User: What chemical problem does this site on the HPt domain-containing protein from Sphingomonas pose for a minibinder?

Target: MDESLKDVRRQLGSRLADLRARAERLSPLDVHQRMDAIRDMAAHHGMAAMEGLANFSAQHALLPGHRVATLACLEHAQEALESHSPADTQAILAALAVRLH

Starting binder: MSKPERALEIFFEASPHFSEEEKREMRETYREIAERLSPEEALELVLRILIPLLRQNSPDPEVRRKLIEEFEEVVEQ

Predicted structure:
């Protein structure tokens, strides 16, 4: 893993931790915007699992049950952040879809 | 009624399975979107969320087609 990718992973991890700490005080739009920014950075750096999780979370922040959906996505955040395989993306999203049915 | 809020009501017409509680929650969220984003940004965001759901959740192809056309008309105004 090159040093640039390690720095991006560390920064995204920090943003996710901050979101976790503040989630109860953030409005749905606030959560959406934060997750969309994470999705964008992940996409620019080829982090497919993190991009997919953040995209899912950003969309579900604007749907009914958004509080539960946000917490569920955050429970998978470290797994997505540490992923090295596009296949992990589908597995994580499938797990979330089952939980949030 | 703002365009984001109007788009949401069109979505509810096509997706009748939401409870009144769920509708109230979404209306509050989409009002926030309309208040905090520019009209163009708000509408683009709302349609990015709602159009895929409309295509997946509407059981009647003719109703779905009609309501998608109405969504697209709202976007173009």
């Amino acid at each position: 893993m090159d040093e640039s990718l390690k720095d991006v992973r560390r920064q995204l991890g920090s943003r996710l931790a901050d979101l976790r700490a503040r989630a109860e005080r953030l409005s749905p739009l606030d959560v959406h915007q934060r997750m969309d920014a994470i999705r964008d950075m992940a996409a620019h750096h080829g982090m497919a699992a993190m991009e997919g999780l953040a995209n899912f979370s950003a969309q579900h922040a604007l749907l009914p049950g958004h509080r539960v959906a946000t917490l569920a996505c955050l429970e998978h955040a470290q797994e997505a952040l540490e992923s090295h395989s596009p296949a992990d993306t589908q597995a994580i999203l499938a797990a979330l879809a089952v939980r949030l049915h | 009624m703002s365009k984001p809020e109007r788009a949401l009501e069109i979505f509810f017409e096509a997706s009748p399975h939401f409870s009144e509680e769920e509708k109230r929650e979404m209306r509050e969220t989409y009002r926030e979107i309309a208040e905090r984003l520019s009209p163009e940004e708000a509408l683009e965001l709302v349609l990015r969320i709602l159009i895929p759901l409309l295509r997946q959740n509407s059981p009647d192809p003719e109703v779905r087609r009609k309501l998608i056309e109405e969504f697209e008309e709202v976007v173009e105004q």

Model: The binder has to cover greasy side chains while satisfying the polar groups between them. The target's P28, L29, L62, L63 and P64 offer nonpolar surface, bordered by S27, D30, H32 and H66. The starting binder meets them mainly with its second and third helices. All structures and outcomes here are computed predictions, judged at the interface, and none is measured.

User: What does E25->H + Y30->T + L37->F + R48->A do to the binder?

Model: It brings a large predicted loss. Originally, binder E25 hydrogen-bonds to target H66, Y30 to the backbone of target L62, and L37 rests on target L29, while R48 only grazes the target. The variant cannot be placed reliably, so its contacts and the responsible mutation are unknown.

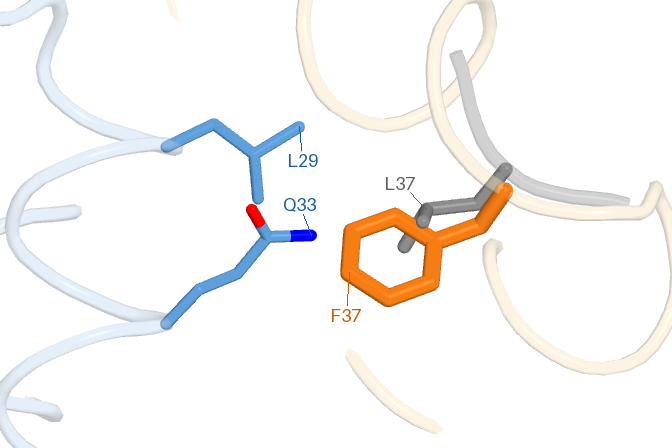
L37->F near target L29 and Q33, overlaid on the earlier pose, with the old side chain gray, the new one orange and target residues blue. Dashes in these pictures mark polar contacts in a single prediction; only those that persist from model to model count as bonds in the text.

User: And M26->S?

Model: That is a predicted gain, and it becomes the best design so far. In helix 2, the methionine lay against target P64, whereas serine only brushes L63 and P64. Binder F12 now reaches P64, although E25 loses its hydrogen bond to target H66. A smaller side chain may let the target's loop settle more comfortably.

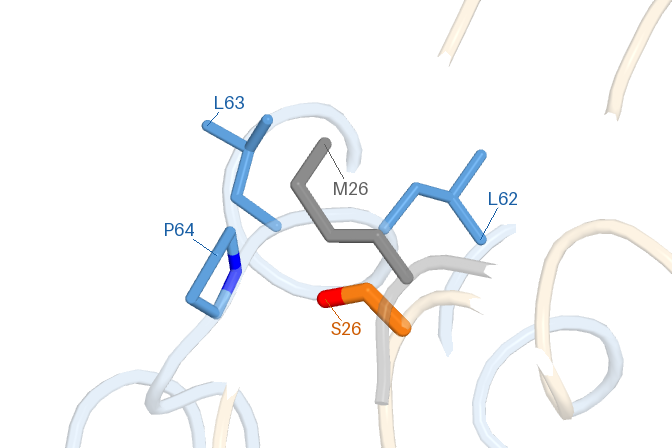
M26->S beside target L62, L63 and P64.

User: How does E22->K fare on top of that?

Model: The prediction is essentially unchanged, so E22 stays. Both side chains lie against target P64, suggesting that their carbon stems matter more here than their charge.

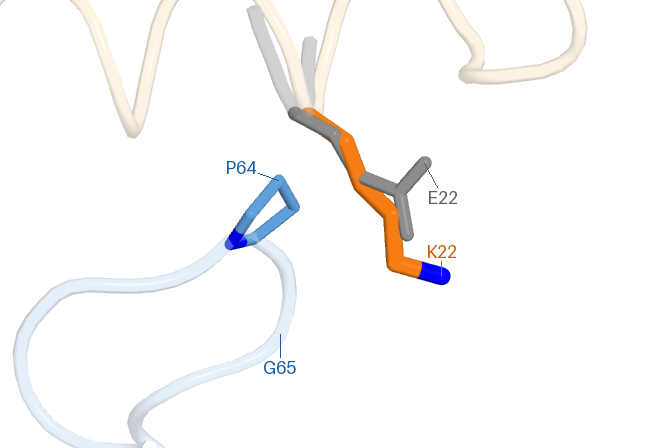
E22->K beside target P64 and G65.

User: What about T29->I + Y30->F + L67->V + E72->K?

Model: Together they give a predicted gain and become the best design so far. Binder I29 covers target P28 and L62 as threonine did, but without a hydroxyl, which plausibly suits that greasy patch. Binder F30 gives up tyrosine's hydrogen bond and hardly meets L62. Positions 67 and 72, in helix 4, make no lasting target contact.

Elsewhere, binder E25 regains its bond to target H66 and touches P64, and E32 bonds to the backbone of target L29. Binder F12 and F18 leave P64, and I33 leaves L29. No single mutation can take the credit.

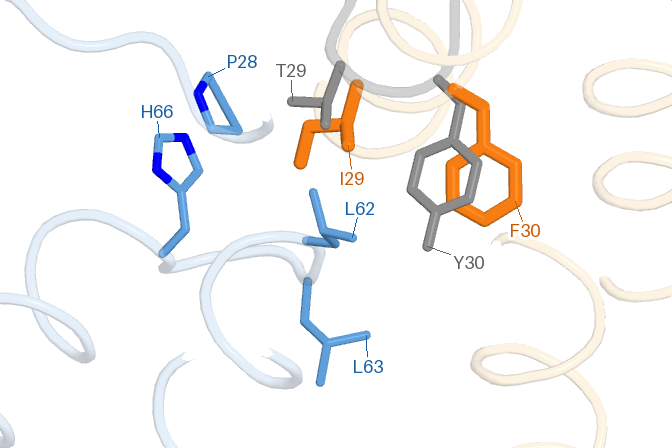
T29->I + Y30->F near target P28, L62, L63 and H66.

User: What happens with F30->L + E32->D + R36->Y + L45->M?

Model: The predicted loss is large, with no trustworthy pose. In the best design so far, binder E32 and R36 both hydrogen-bond to target S27, R36 pairs with target D30, and L45 sits against target H32 and L62. Aspartate has less reach and tyrosine lacks the positive charge, so that polar network may fail, though the other two mutations could contribute.

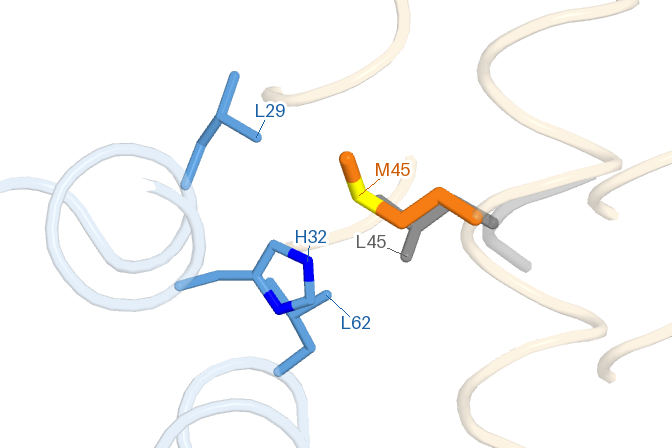
L45->M near target L29, H32 and L62.

User: And E22->W + E32->M + R36->Y + L45->S?

Model: This design suffers a large predicted loss. Binder M32 still touches target L29 but makes neither of glutamate's hydrogen bonds, and Y36 loses the links to target S27 and D30. Binder S45 trades leucine's packing for a hydrogen bond to target H32, while E25 lets go of target G65 and H66. Binder W22, S26 and I29 add contact around the target's L63 and P64, which apparently cannot compensate.

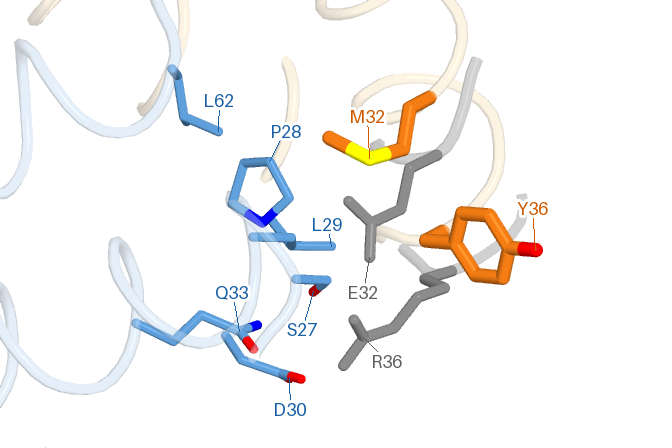
E32->M + R36->Y near target S27, P28, L29, D30, Q33 and L62.

User: What does F71->M do?

Model: It gives a predicted loss. Neither side chain at this helix 4 position holds a contact with the target, yet binder I33 slips off target L62. The aromatic ring may help support the binder's own helices.

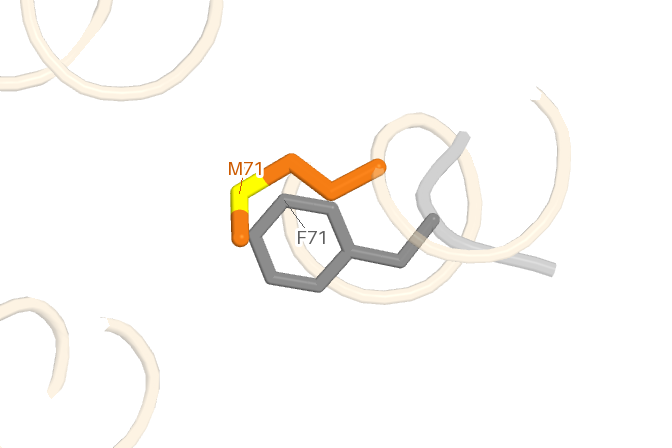
F71->M, with no target residue close enough to draw.

User: How about S38->P + I49->M + L50->G + E76->A?

Model: A large loss is predicted. Binder M49 meets target L62 as isoleucine did, and the other three positions stay off the interface, but E32 loses its bond to the backbone of target L29. These contacts explain little. Glycine in helix 3 or proline in the preceding loop might disturb the fold.

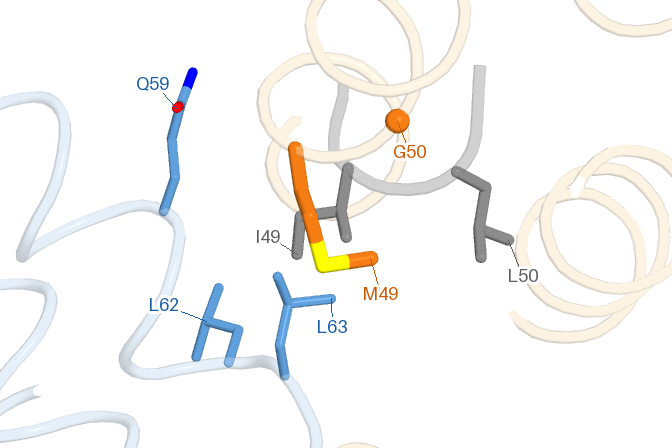
I49->M + L50->G near target Q59, L62 and L63.

User: What comes of E22->R + I29->L + E32->D + R48->M?

Model: The result is a large predicted loss, and the binding mode is uncertain. Binder E22 and I29 had covered target P64, P28 and L62, while R48 had no stable contact. Shortening E32 could break its bonds to target S27 and L29, but that mutation is not isolated.

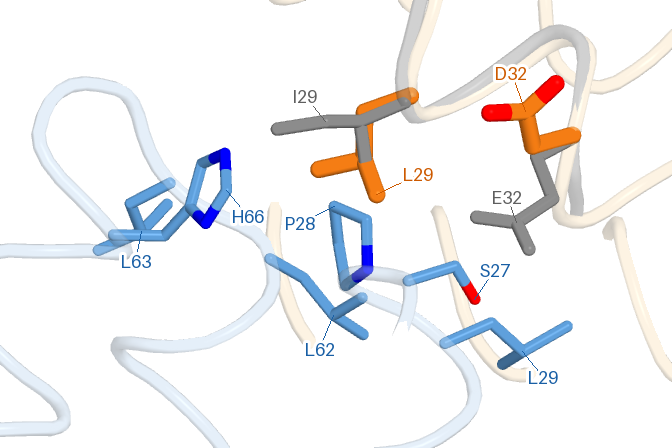
I29->L + E32->D overlaid on the earlier pose, near target S27, P28, L29, L62, L63 and H66.

User: And F11->L + I49->Q + L54->A + V67->A?

Model: They add up to a large predicted loss. Binder Q49 keeps touching target L62 and gains a hydrogen bond to the backbone of target Q59, while E25 stops packing against target H66. The other three mutations shrink nonpolar side chains away from the target, possibly weakening the binder's core.

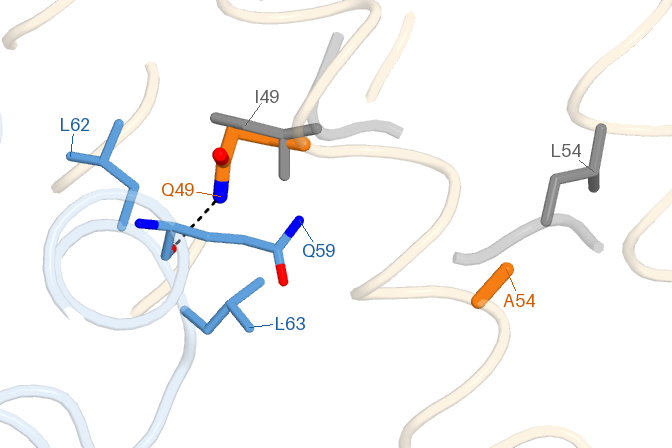
I49->Q + L54->A near target Q59, L62 and L63.

User: Does E28->A matter?

Model: It is predicted to be neutral and is not kept. Although in helix 2, this binder position has no persistent target contact with either side chain.

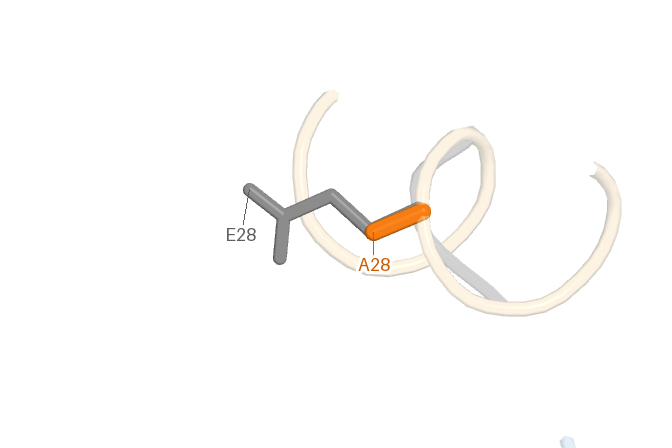
E28->A, with no target residue close enough to draw.

User: What about P52->I?

Model: The prediction holds level, so proline stays. Isoleucine in binder helix 3 reaches target Q59, which proline did not, but the extra contact brings no evident benefit.

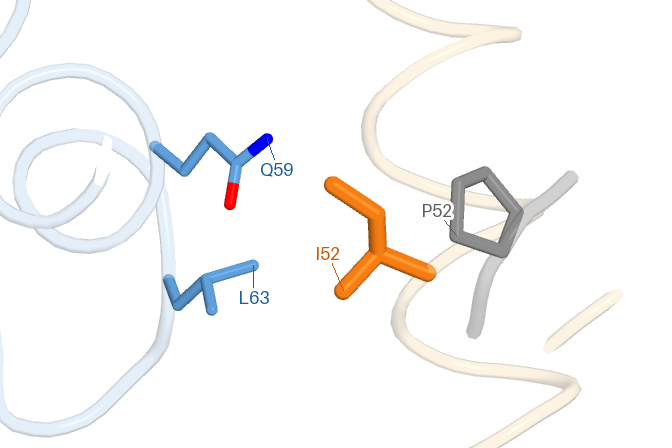
P52->I near target Q59 and L63.

User: And A7->M?

Model: No real change is predicted, and alanine stays. This helix 1 position remains off the interface. Binder E25 loses target H66 and I33 loses target L62, so those contact losses need not carry a penalty.

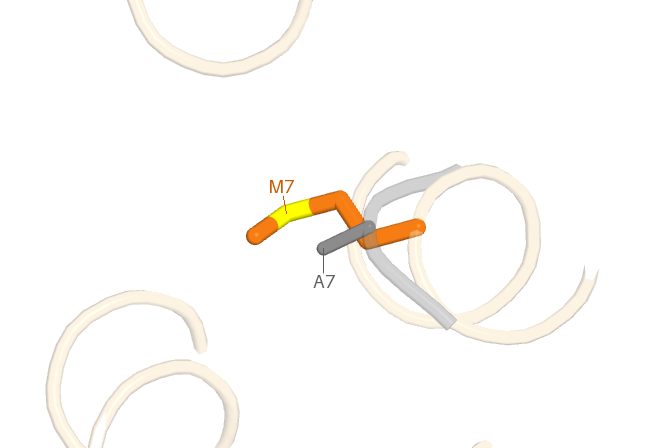
A7->M, with no target residue close enough to draw.

User: How does Q77->E fare?

Model: It is a predicted tie and is not carried forward. The added charge sits at the binder's C-terminus, where neither residue engages the target.

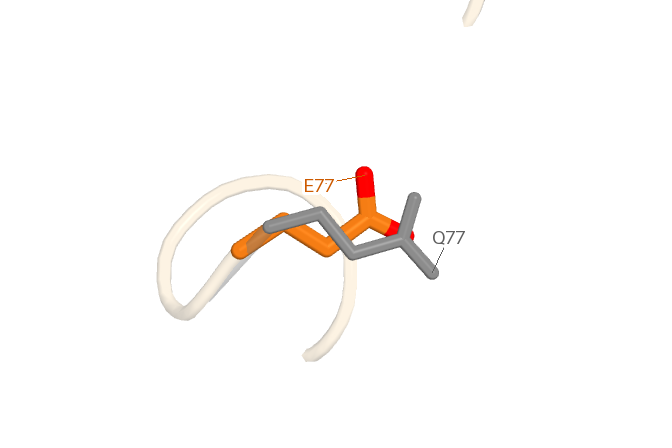
Q77->E, with no target residue close enough to draw.

User: What does L37->W do?

Model: On its own, it causes a large predicted loss. Leucine in this binder loop rested on target L29, and tryptophan touches Q33 as well. However, binder E32 loses both hydrogen bonds and E25 leaves target P64. Binder F18 returns to P64, and R48 pairs with target D36 while nearing the like charge of target R39. The bulky ring seems to shift the binder out of register.

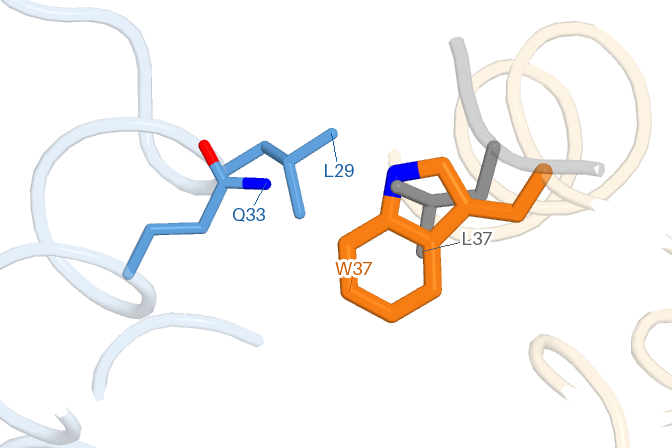
L37->W beside target L29 and Q33.

User: And E22->Q + E25->D + E32->V + I33->L?

Model: That set yields a large predicted loss, with no dependable placement. Binder E22 and I33 had touched target P64 and L62, and E25 and E32 had supplied hydrogen bonds. Aspartate may fall short of target G65 and H66, and valine's side chain cannot hydrogen-bond, but the effects cannot be separated.

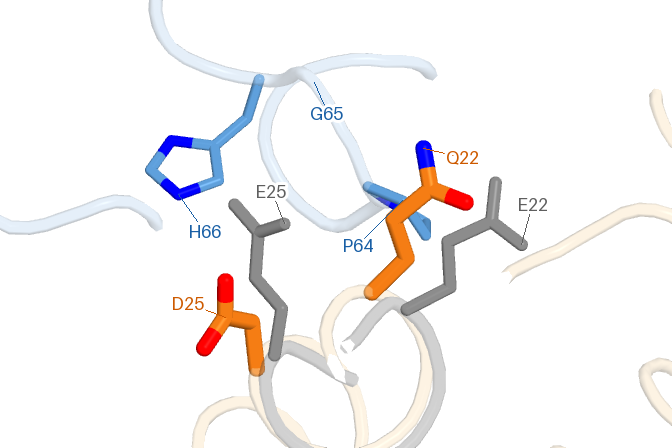
E25->D + E22->Q near target P64, G65 and H66.

User: Which design is best overall?

Model: The one carrying M26->S + T29->I + Y30->F + L67->V + E72->K, a large predicted gain over the start, with a confidently modelled interface.

Final binder: MSKPERALEIFFEASPHFSEEEKRESREIFREIAERLSPEEALELVLRILIPLLRQNSPDPEVRRKVIEEFKEVVEQ

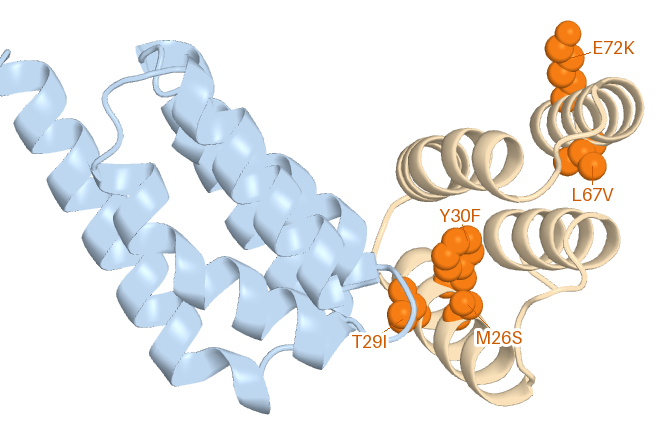
The final complex, with the target pale blue, the binder pale orange and side chains that differ from the start as orange spheres.

User: So what does this target want from a binder?

Model: The predictions favor a nonpolar center with polar edges. Binder I29, I33, L45 and I49 surround target L62, and leucine at 37 covers target L29. Near target P64, small serine beats methionine at binder position 26, and position 22 accepts glutamate or lysine.

At the edges, they favor binder E32 and R36 facing target S27, L29 and D30, and E25 facing G65 and H66, although the H66 bond appears dispensable. Every design replacing one of these three is a large predicted loss, but always alongside other mutations.

The predictions argue against bulky tryptophan at binder position 37, replacing F71 with methionine and, less directly, trimming the binder's other nonpolar side chains. Extra contacts do not guarantee a predicted gain, particularly when existing hydrogen bonds are the price.